Mutating a nanobody against a Xanthomonas GHMP kinase domain protein

The starting design was a 124-residue nanobody, modelled with its CDR3 loop along a strand of the target and its CDR2 loop against a neighbouring helix. The target was a GHMP kinase C-terminal domain-containing protein from Xanthomonas arboricola pv. pruni, possibly just one domain of it. All structures and outcomes here came from prediction, and none was measured at the bench.

Target sequence: MQSMTIEQLRAANVAGGVAGVTLKGSGGAFLVQIATRSGAQAVLAKARSVEPRRFGNPASAFNVLRDIEGRQGFV

Starting nanobody: QVQLQQSGGGLVQAGGSLRLSCAASGRTSSTDQYGWFRQAPGKEREFVGGIVPGYGYTTYADSVRGRFTISRDDAKATVYLQMNSLKPEDTAVYYCATPSGSDYYIFGEGYDIWGQGTQVTVSS

The predicted pose of the binder on its target:
């Protein structure tokens, strides 16, 4: 599975390349999983890293997703 | 298990407004989230928007952002889709949906419990 930083996710979203976003439970934490319109799957990574970003609860993940959505939303 | 009963819909002139309702009965999943989808004739079903009331989270497809609003009346266990500034392109069968699992589906697919569908027709 590929990884995607928050900036890469923002860029992909603006370009219309995001087909789906899921907050998945994994090992007592949550990961943000992205499906691209090309059919690839990616996980949200820490800044300037390939390491998956783990969220201890859904609220933290929703705050990040609200920030990505900003004024454009997911297309 | 949960069941979704839809109501509202109908024929409306372009520029008009319509509110769709989606009443949930039975036991919802722990994620307590809902999505709206639509399917125009000859087209694939597309995501319209979603709501996760417990986390104050809504999201919308770009094509409806600013015109459609999703809300939830907790007391009635009912989700609404308020559609304003309607265009002929909004003509479709609209579906509400909710997932049965423990994942949150922020945008796109993953919903597996569906309402019966409601026709919306926007005339020019």
């Amino acid at each position: 599975m590929q990884s995607m930083t928050i900036e890469q996710l923002r860029a992909a979203n603006v370009a219309g390349g995001v087909a789906g976003v899921t907050l998945k439970g994994s090992g007592g934490a949550f990961l943000v999983q992205i499906a691209t319109r090309s059919g690839a799957q990616a996980v949200l990574a820490k800044a300037r890293s390939v390491e998956p970003r783990r969220f201890g609860n859904p609220a933290s993940a929703f705050n990040v997703l609200r920030d990505i959505e900003g004024r454009q939303g997911f297309v | 298990q949960v069941q979704l009963q839809q109501s509202g819909g109908g024929l409306v002139q372009a520029g008009g407004s319509l509110r769709l309702s989606c009443a949930a009965s039975g036991r919802t999943s722990s994620t307590d989230q809902y999505g709206w989808f639509r399917q125009a004739p000859g087209k694939e079903r597309e995501f319209v928007g979603g709501i996760v009331p417990g986390y104050g989270y809504t999201t919308y497809a770009d094509s409806v952002r600013g015109r459609f609003t999703i809300s939830r009346d907790d007391a009635k266990a009912t989700v609404y889709l308020q559609m304003n500034s309607l265009k002929p392109e909004d003509t479709a069968v609209y579906y509400c949906a909710t997932p049965s699992g423990s994942d949150y589906y922020i945008f796109g697919e993953g919903y597996d419990i569906w309402g019966q569908g409601t026709q919306v027709t926007v005339s020019s």

Numbering runs sequentially along each chain, without an antibody scheme. In CDR3, the binder's Tyr104, Ile106 and Phe107 made backbone hydrogen bonds with the target's Leu23 and Val21. In CDR2, its Val52, Tyr55 and Tyr57 gathered around the target's Phe62. Each variant was made from, and compared with, the parent sequence, meaning the best design up to that point.

The first variant was F107V. The binder's Phe107 had covered the target's Val18, Ala19, Gly20, Val21, Phe74 and Val75. Predicted binding was improved, and the mutation was kept. Valine gave up Val18 and Ala19 but held the backbone bond to Val21, while the binder's Asp62 gained hydrogen bonds to the target's Gly73 and Val75. A less bulky side chain may have let the target's tail settle against the framework.

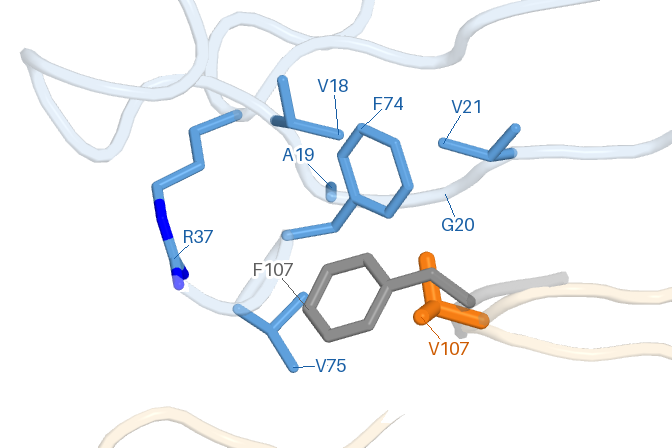
F107V with the old side chain in gray, the new one in orange and target residues in blue, including Val18, Val21, Phe74 and Val75. Throughout, dashed lines are the polar contacts of just the one model drawn; the text goes by what most predictions agree on, which may be fewer bonds.

Next came T59R with G108R. The binder's Thr59 had hydrogen-bonded to the target's Glu69, and Gly108 had brushed the target's Ala19 and Gly20. The result was a large predicted loss. Arg59 scarcely reached Glu69, and Arg108 lay near the target's Arg37, so a lost bond and charge repulsion may both have contributed.

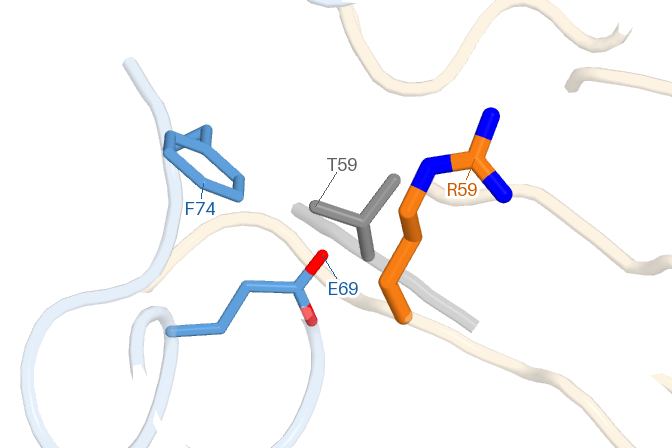
T59R beside the target's Glu69 and Phe74.

T59V, V107M and E109R changed the binder's partner for Glu69, its contact with the target's Gly20, Val21, Phe74 and Val75, and a glutamate with no steady contact. This variant was expected to be a much weaker binder. Val59 touched Glu69 but had no hydroxyl to bond with it, Met107 lacked the backbone bond to Val21, and Arg109 found no partner. No single cause was isolated.

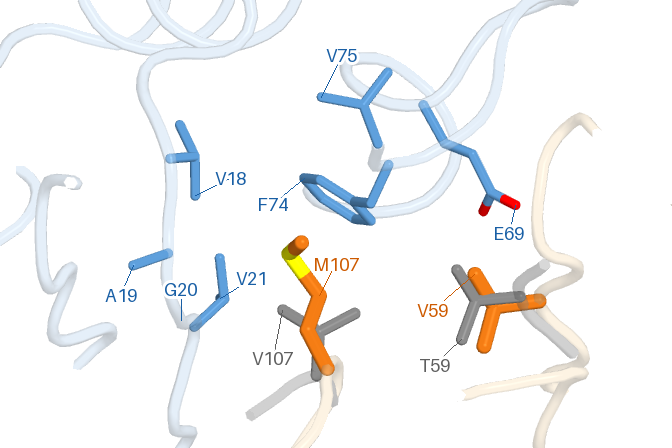
V107M and T59V with target residues including Val18, Val21, Glu69 and Phe74.

Another variant combined Y57I, T59V and Y104F. The binder's Tyr57 had rested on the target's Phe62, Leu65 and Arg66 and, like Thr59, bonded to Glu69. Tyr104 had lain against the target's Leu23, Phe30, Pro58 and Phe62. Predicted binding was sharply reduced, and no reliable placement emerged. Removing both bonds to Glu69 might have mattered, but there were no contacts to inspect.

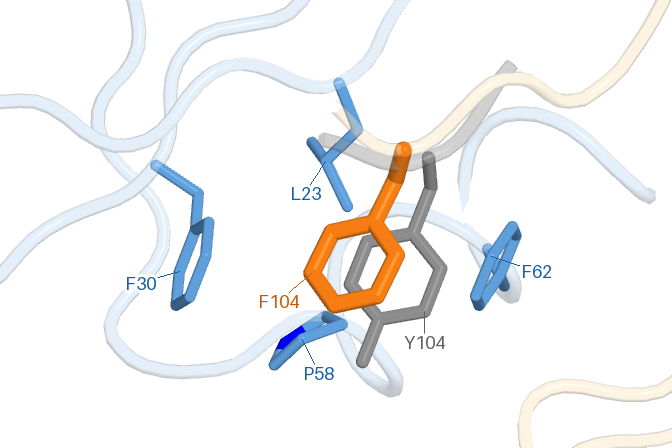
Y104F among the target's Leu23, Phe30, Pro58 and Phe62.

Y55D, G56S and Y105F followed. The binder's Tyr55 had covered the target's Pro58, Ala59 and Phe62, both it and Gly56 had bonded through their backbones to the target's Arg66, and Tyr105 had touched the target's Thr22. Together the mutations were expected to hurt. Phe105 kept its contact, but Asp55 only grazed Arg66 and Ser56 held nothing steadily. A small charged group was probably a poor substitute for a ring on this nonpolar patch.

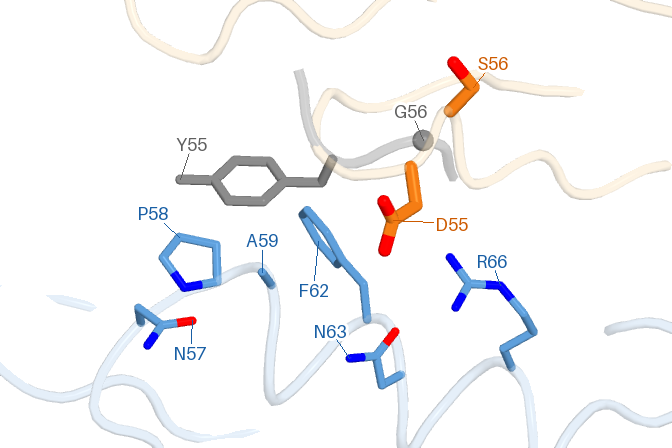
Y55D and G56S near the target's Pro58, Ala59, Phe62 and Arg66.

S102K was then paired with V107M. The binder's Ser102 had no steady contact, while Val107 still lay on the target's Gly20, Val21, Phe74 and Val75. The pair gave a predicted gain and entered the parent sequence. Lys102 made no lasting contact either, whereas Met107 stretched across the target's Val18 to Val21 and Phe74. Its flexible nonpolar chain may have suited that surface, though several hydrogen bonds disappeared and neither mutation was tested alone.

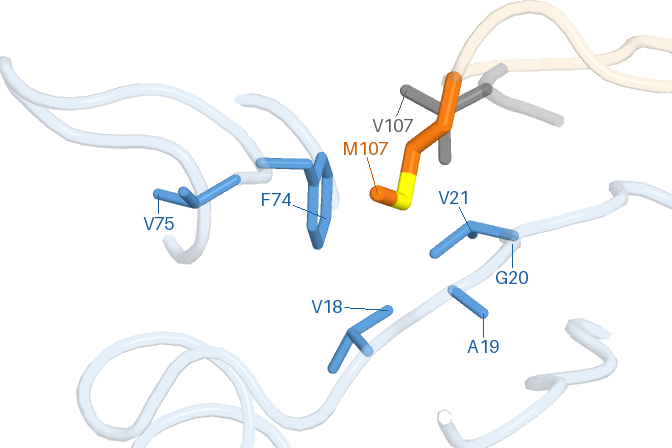
V107M against target residues including Val18, Ala19, Val21 and Phe74.

Y104F was tried by itself, on a ring that now touched the target's Leu23, Phe30 and Phe62. Predicted binding was essentially unchanged, and the parent sequence stayed. Phenylalanine kept those contacts and the backbone bond to Leu23, suggesting that the hydroxyl added little.

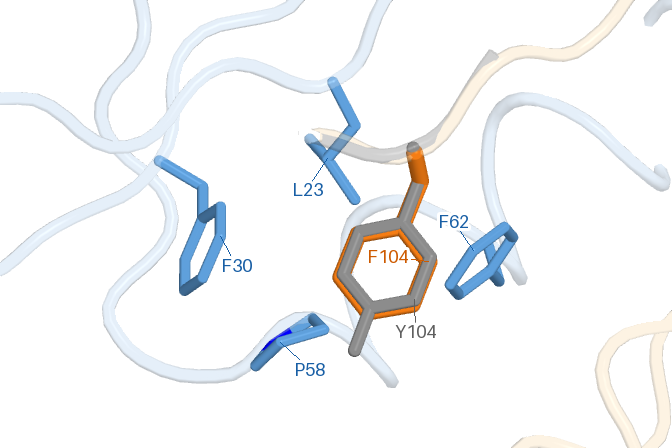
Y104F with the target's Leu23, Phe30, Pro58 and Phe62.

The same mutation was then joined by Y55W, at the binder tyrosine covering the target's Pro58, Ala59 and Phe62. A large predicted loss followed. Trp55 touched the same three residues but lacked the backbone bond to the target's Arg66. Since Y104F alone was neutral, the bulkier tryptophan was the likelier cause, although the contacts hardly explained so large a drop.

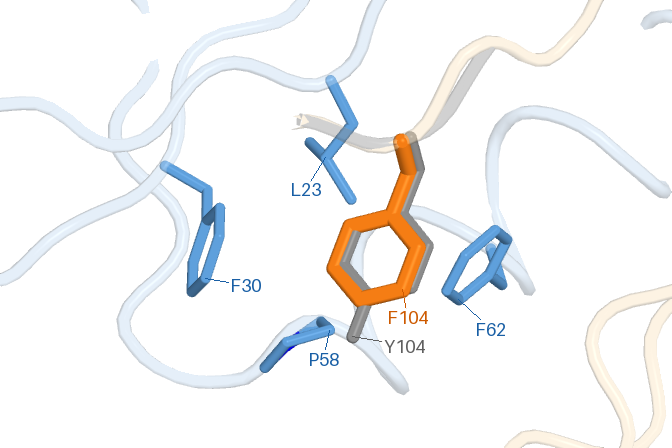
Y104F in this variant, alongside the target's Leu23, Phe30, Pro58 and Phe62.

D103E, Y104F and Y105F altered consecutive CDR3 residues. The binder's Asp103 had formed a salt bridge with the target's Lys24 and a hydrogen bond to its Gly25 backbone, beside the two tyrosines on the target's Leu23 and Thr22. The set was expected to hurt badly. Glu103 kept the salt bridge but lost the Gly25 bond, Phe104 traded Phe30 for Pro58, and Phe105 stayed on Thr22. Glutamate's extra length may have fitted poorly, but its effect was not isolated.

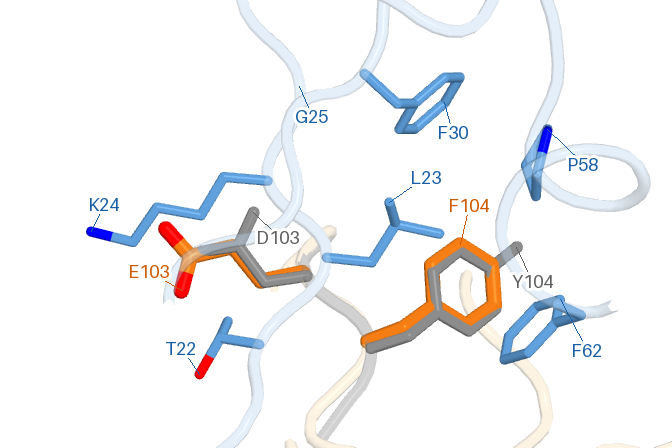
Y104F and D103E with target residues including Leu23, Lys24, Gly25 and Phe62.

Y57I, Y104F and Y105I replaced three binder tyrosines. Tyr57 had contacted the target's Phe62, Arg66 and Glu69, Tyr104 its Leu23, Phe30 and Phe62, and Tyr105 its Thr22. This variant was expected to be a stronger binder and became the parent sequence. The nanobody shifted, placing Ile57 on the target's Pro58, Ala59 and Phe62, and Phe104 on Leu23, Pro58 and Phe62. Ile105 made only light contact, but the binder's Ile106 gained Leu23 and Phe62, and its Arg45 reached the target's Val75. Smaller nonpolar side chains may have allowed a snugger fit. Y57I and Y104F had also appeared in a large predicted loss, so context evidently mattered.

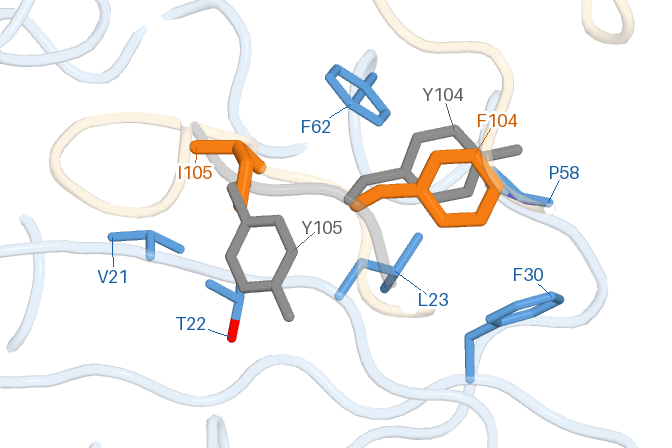
Y104F and Y105I with target residues including Thr22, Leu23, Pro58 and Phe62.

I106L came with G108R. The binder's Ile106 had nestled among the target's Val21, Leu23, Phe62 and Leu65, while Gly108 had skimmed its Ala19, Gly20 and Val75. Predicted binding was reduced. The nanobody moved again, Leu106 exchanged Leu23 for the target's Val32, and Arg108 bonded through its backbone to the target's Gly73. The binder's Met107 and Glu109 lost backbone bonds to Val21 and Ala19, suggesting that the strand pairing had frayed.

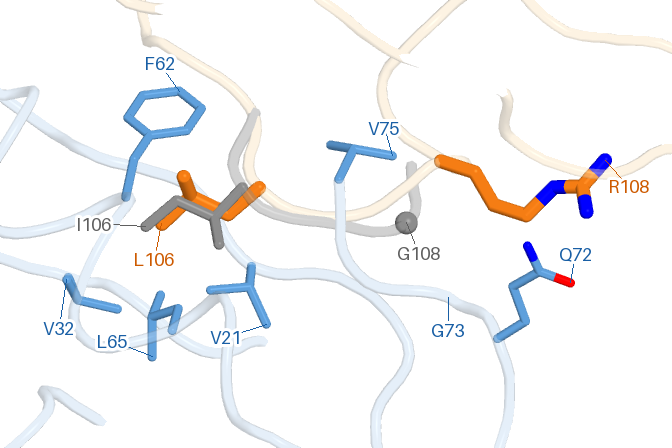
I106L and G108R with target residues including Val21, Val32, Phe62 and Gly73.

Q33D and Y55F changed a CDR1 glutamine that just reached the target's Phe62 and a tyrosine now resting only on the target's Pro58. The variant was expected to be a far weaker binder. It had no dependable pose, so the cost of adding a charge near Phe62 could not be separated from that of removing the hydroxyl.

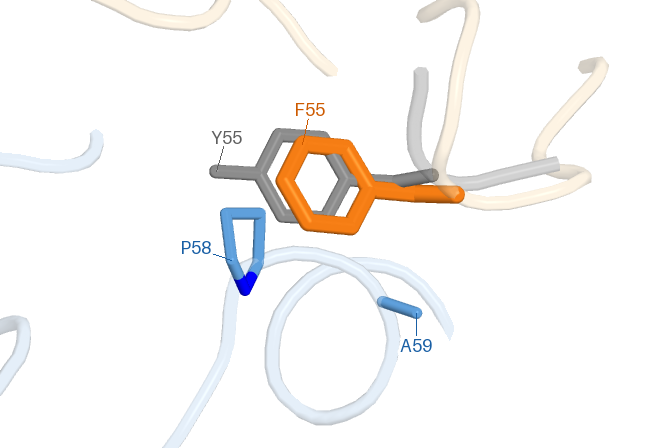
Y55F laid onto the parent's pose, beside the target's Pro58 and Ala59.

Y55I and D103W replaced that same contact with Pro58 and the binder's salt bridge to Lys24. They brought a large predicted loss, again without a trustworthy placement. Tryptophan could not supply a negative charge, which offered one possible reason.

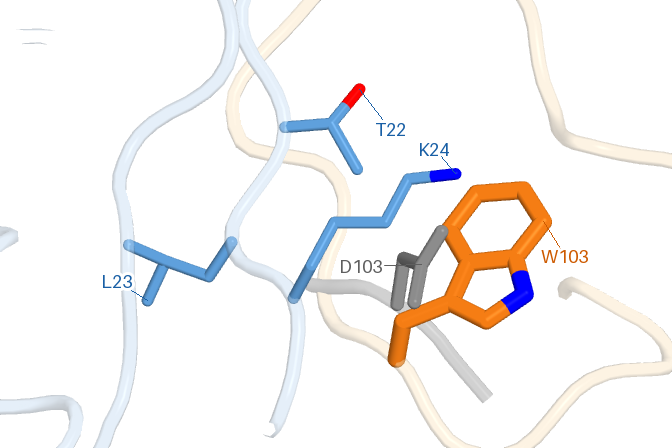
D103W near the target's Thr22, Leu23 and Lys24.

Y55D and D103Q revisited the binder's partners for Pro58 and Lys24. Predicted binding was greatly reduced. Asp55 left Pro58 and only brushed the target's Ala59, while neutral Gln103 touched Lys24 without a salt bridge. The binder's Ile57 also left Pro58, so both nonpolar cover and charge pairing probably suffered.

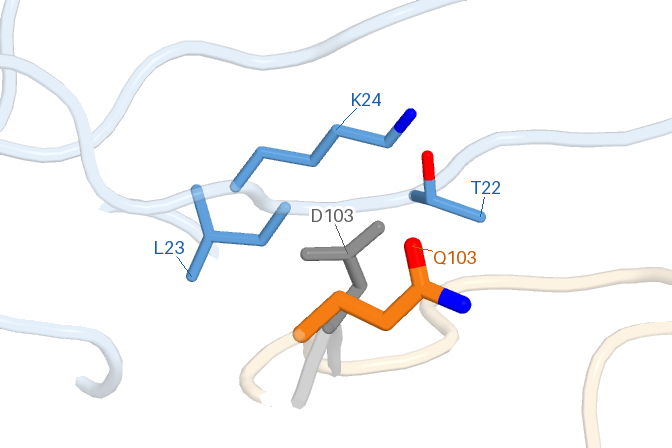
D103Q beside the target's Thr22, Leu23 and Lys24.

T59M and I105Q changed two lightly engaged binder residues, Thr59 near the target's Phe62 and Arg66, and Ile105 near its Val21, Thr22 and Phe62. These mutations were expected to hurt considerably. Met59 gained packing on Phe62 and Gln105 hydrogen-bonded to Thr22, but the binder's Arg45 left Val75 and its Glu109 lost the bond to Ala19. The local additions may have come at the expense of the wider fit.

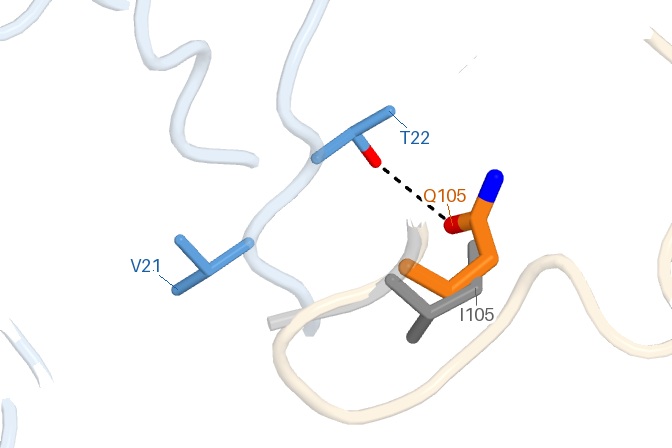
I105Q with the target's Val21 and Thr22.

D103S and F104L shrank the binder's salt-bridge partner for Lys24 and its ring on the target's Leu23, Pro58 and Phe62. The outcome was a predicted loss. Leu104 preserved those contacts and the backbone bond, whereas Ser103 hardly met the strand. The missing salt bridge was a plausible cause, though leucine may also have filled the site less well.

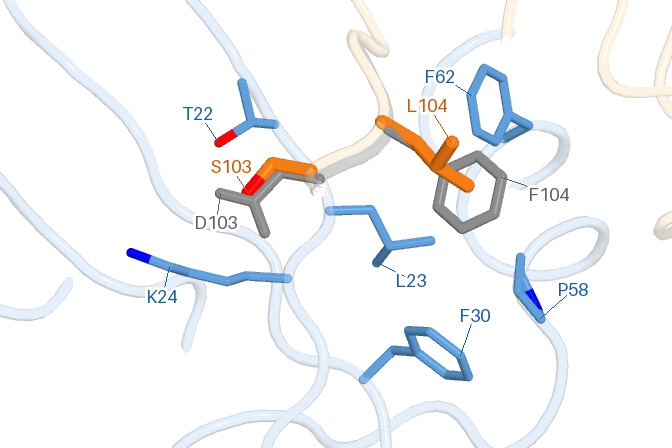
F104L and D103S with target residues including Leu23, Lys24, Pro58 and Phe62.

I57L, F104T and I106S changed three binder side chains around the target's Phe62, which between them also covered its Val21, Leu23, Pro58, Ala59 and Leu65. Predicted binding was much reduced, and the model settled on no convincing complex. Small polar residues at 104 and 106 probably stripped away too much of the hydrophobic core.

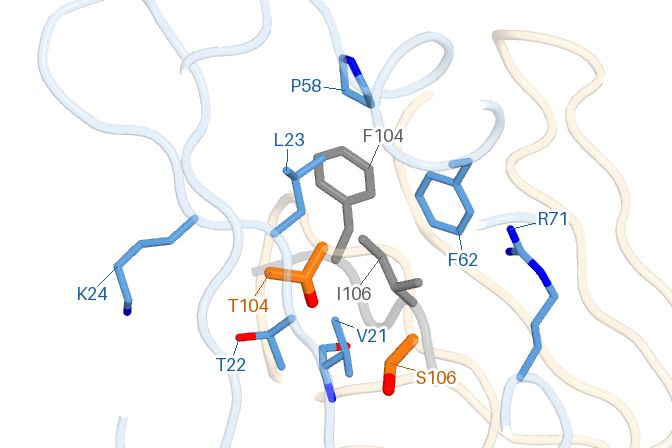
I106S and F104T laid onto the parent's pose, with target residues including Val21, Leu23, Pro58 and Phe62.

The best design overall carried Y57I, S102K, Y104F, Y105I and F107M. It showed a large predicted gain over the start, with a confidently modelled interface.

Final nanobody: QVQLQQSGGGLVQAGGSLRLSCAASGRTSSTDQYGWFRQAPGKEREFVGGIVPGYGITTYADSVRGRFTISRDDAKATVYLQMNSLKPEDTAVYYCATPSGKDFIIMGEGYDIWGQGTQVTVSS

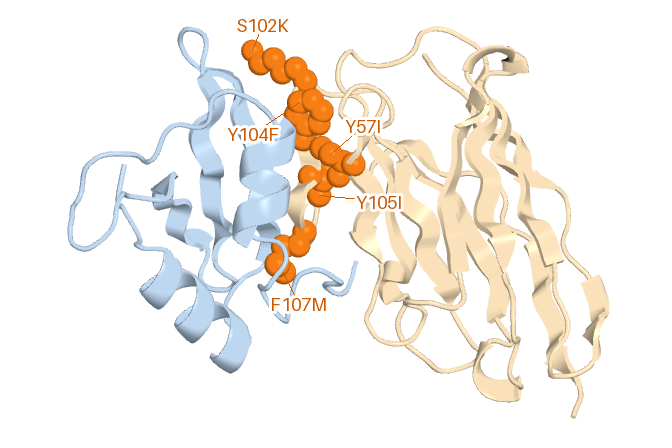
The whole final complex, with the target in pale blue, the binder in pale orange and side chains that differ from the start as orange spheres.

For this target, the predictions favored a CDR3 paired with the exposed strand, with backbone bonds from the binder's Phe104 to Leu23, Ile106 and Met107 to Val21, and Glu109 to Ala19. They favored a hydrophobic cluster around the target's Phe62, built from an aromatic ring at 104 and isoleucines at 57 and 106. Isoleucine also suited 105, and methionine at 107 ended up against the target's Val21, Ile68 and Arg71. Around this core, the binder's Asp103 paired with Lys24, Tyr55 covered Pro58 and the Thr58 backbone bonded to Arg66, while its framework residues Phe37, Glu44, Arg45, Phe47 and Trp114 held the target's tail at Gln72, Phe74 and Val75.

The predictions disfavored every variant that replaced the binder's Tyr55, Thr59 or Asp103, put arginine at 108, or made 104 and 106 small and polar. Those mutations always came with others, so they are cautions about these positions and fall short of proof against any one substitution.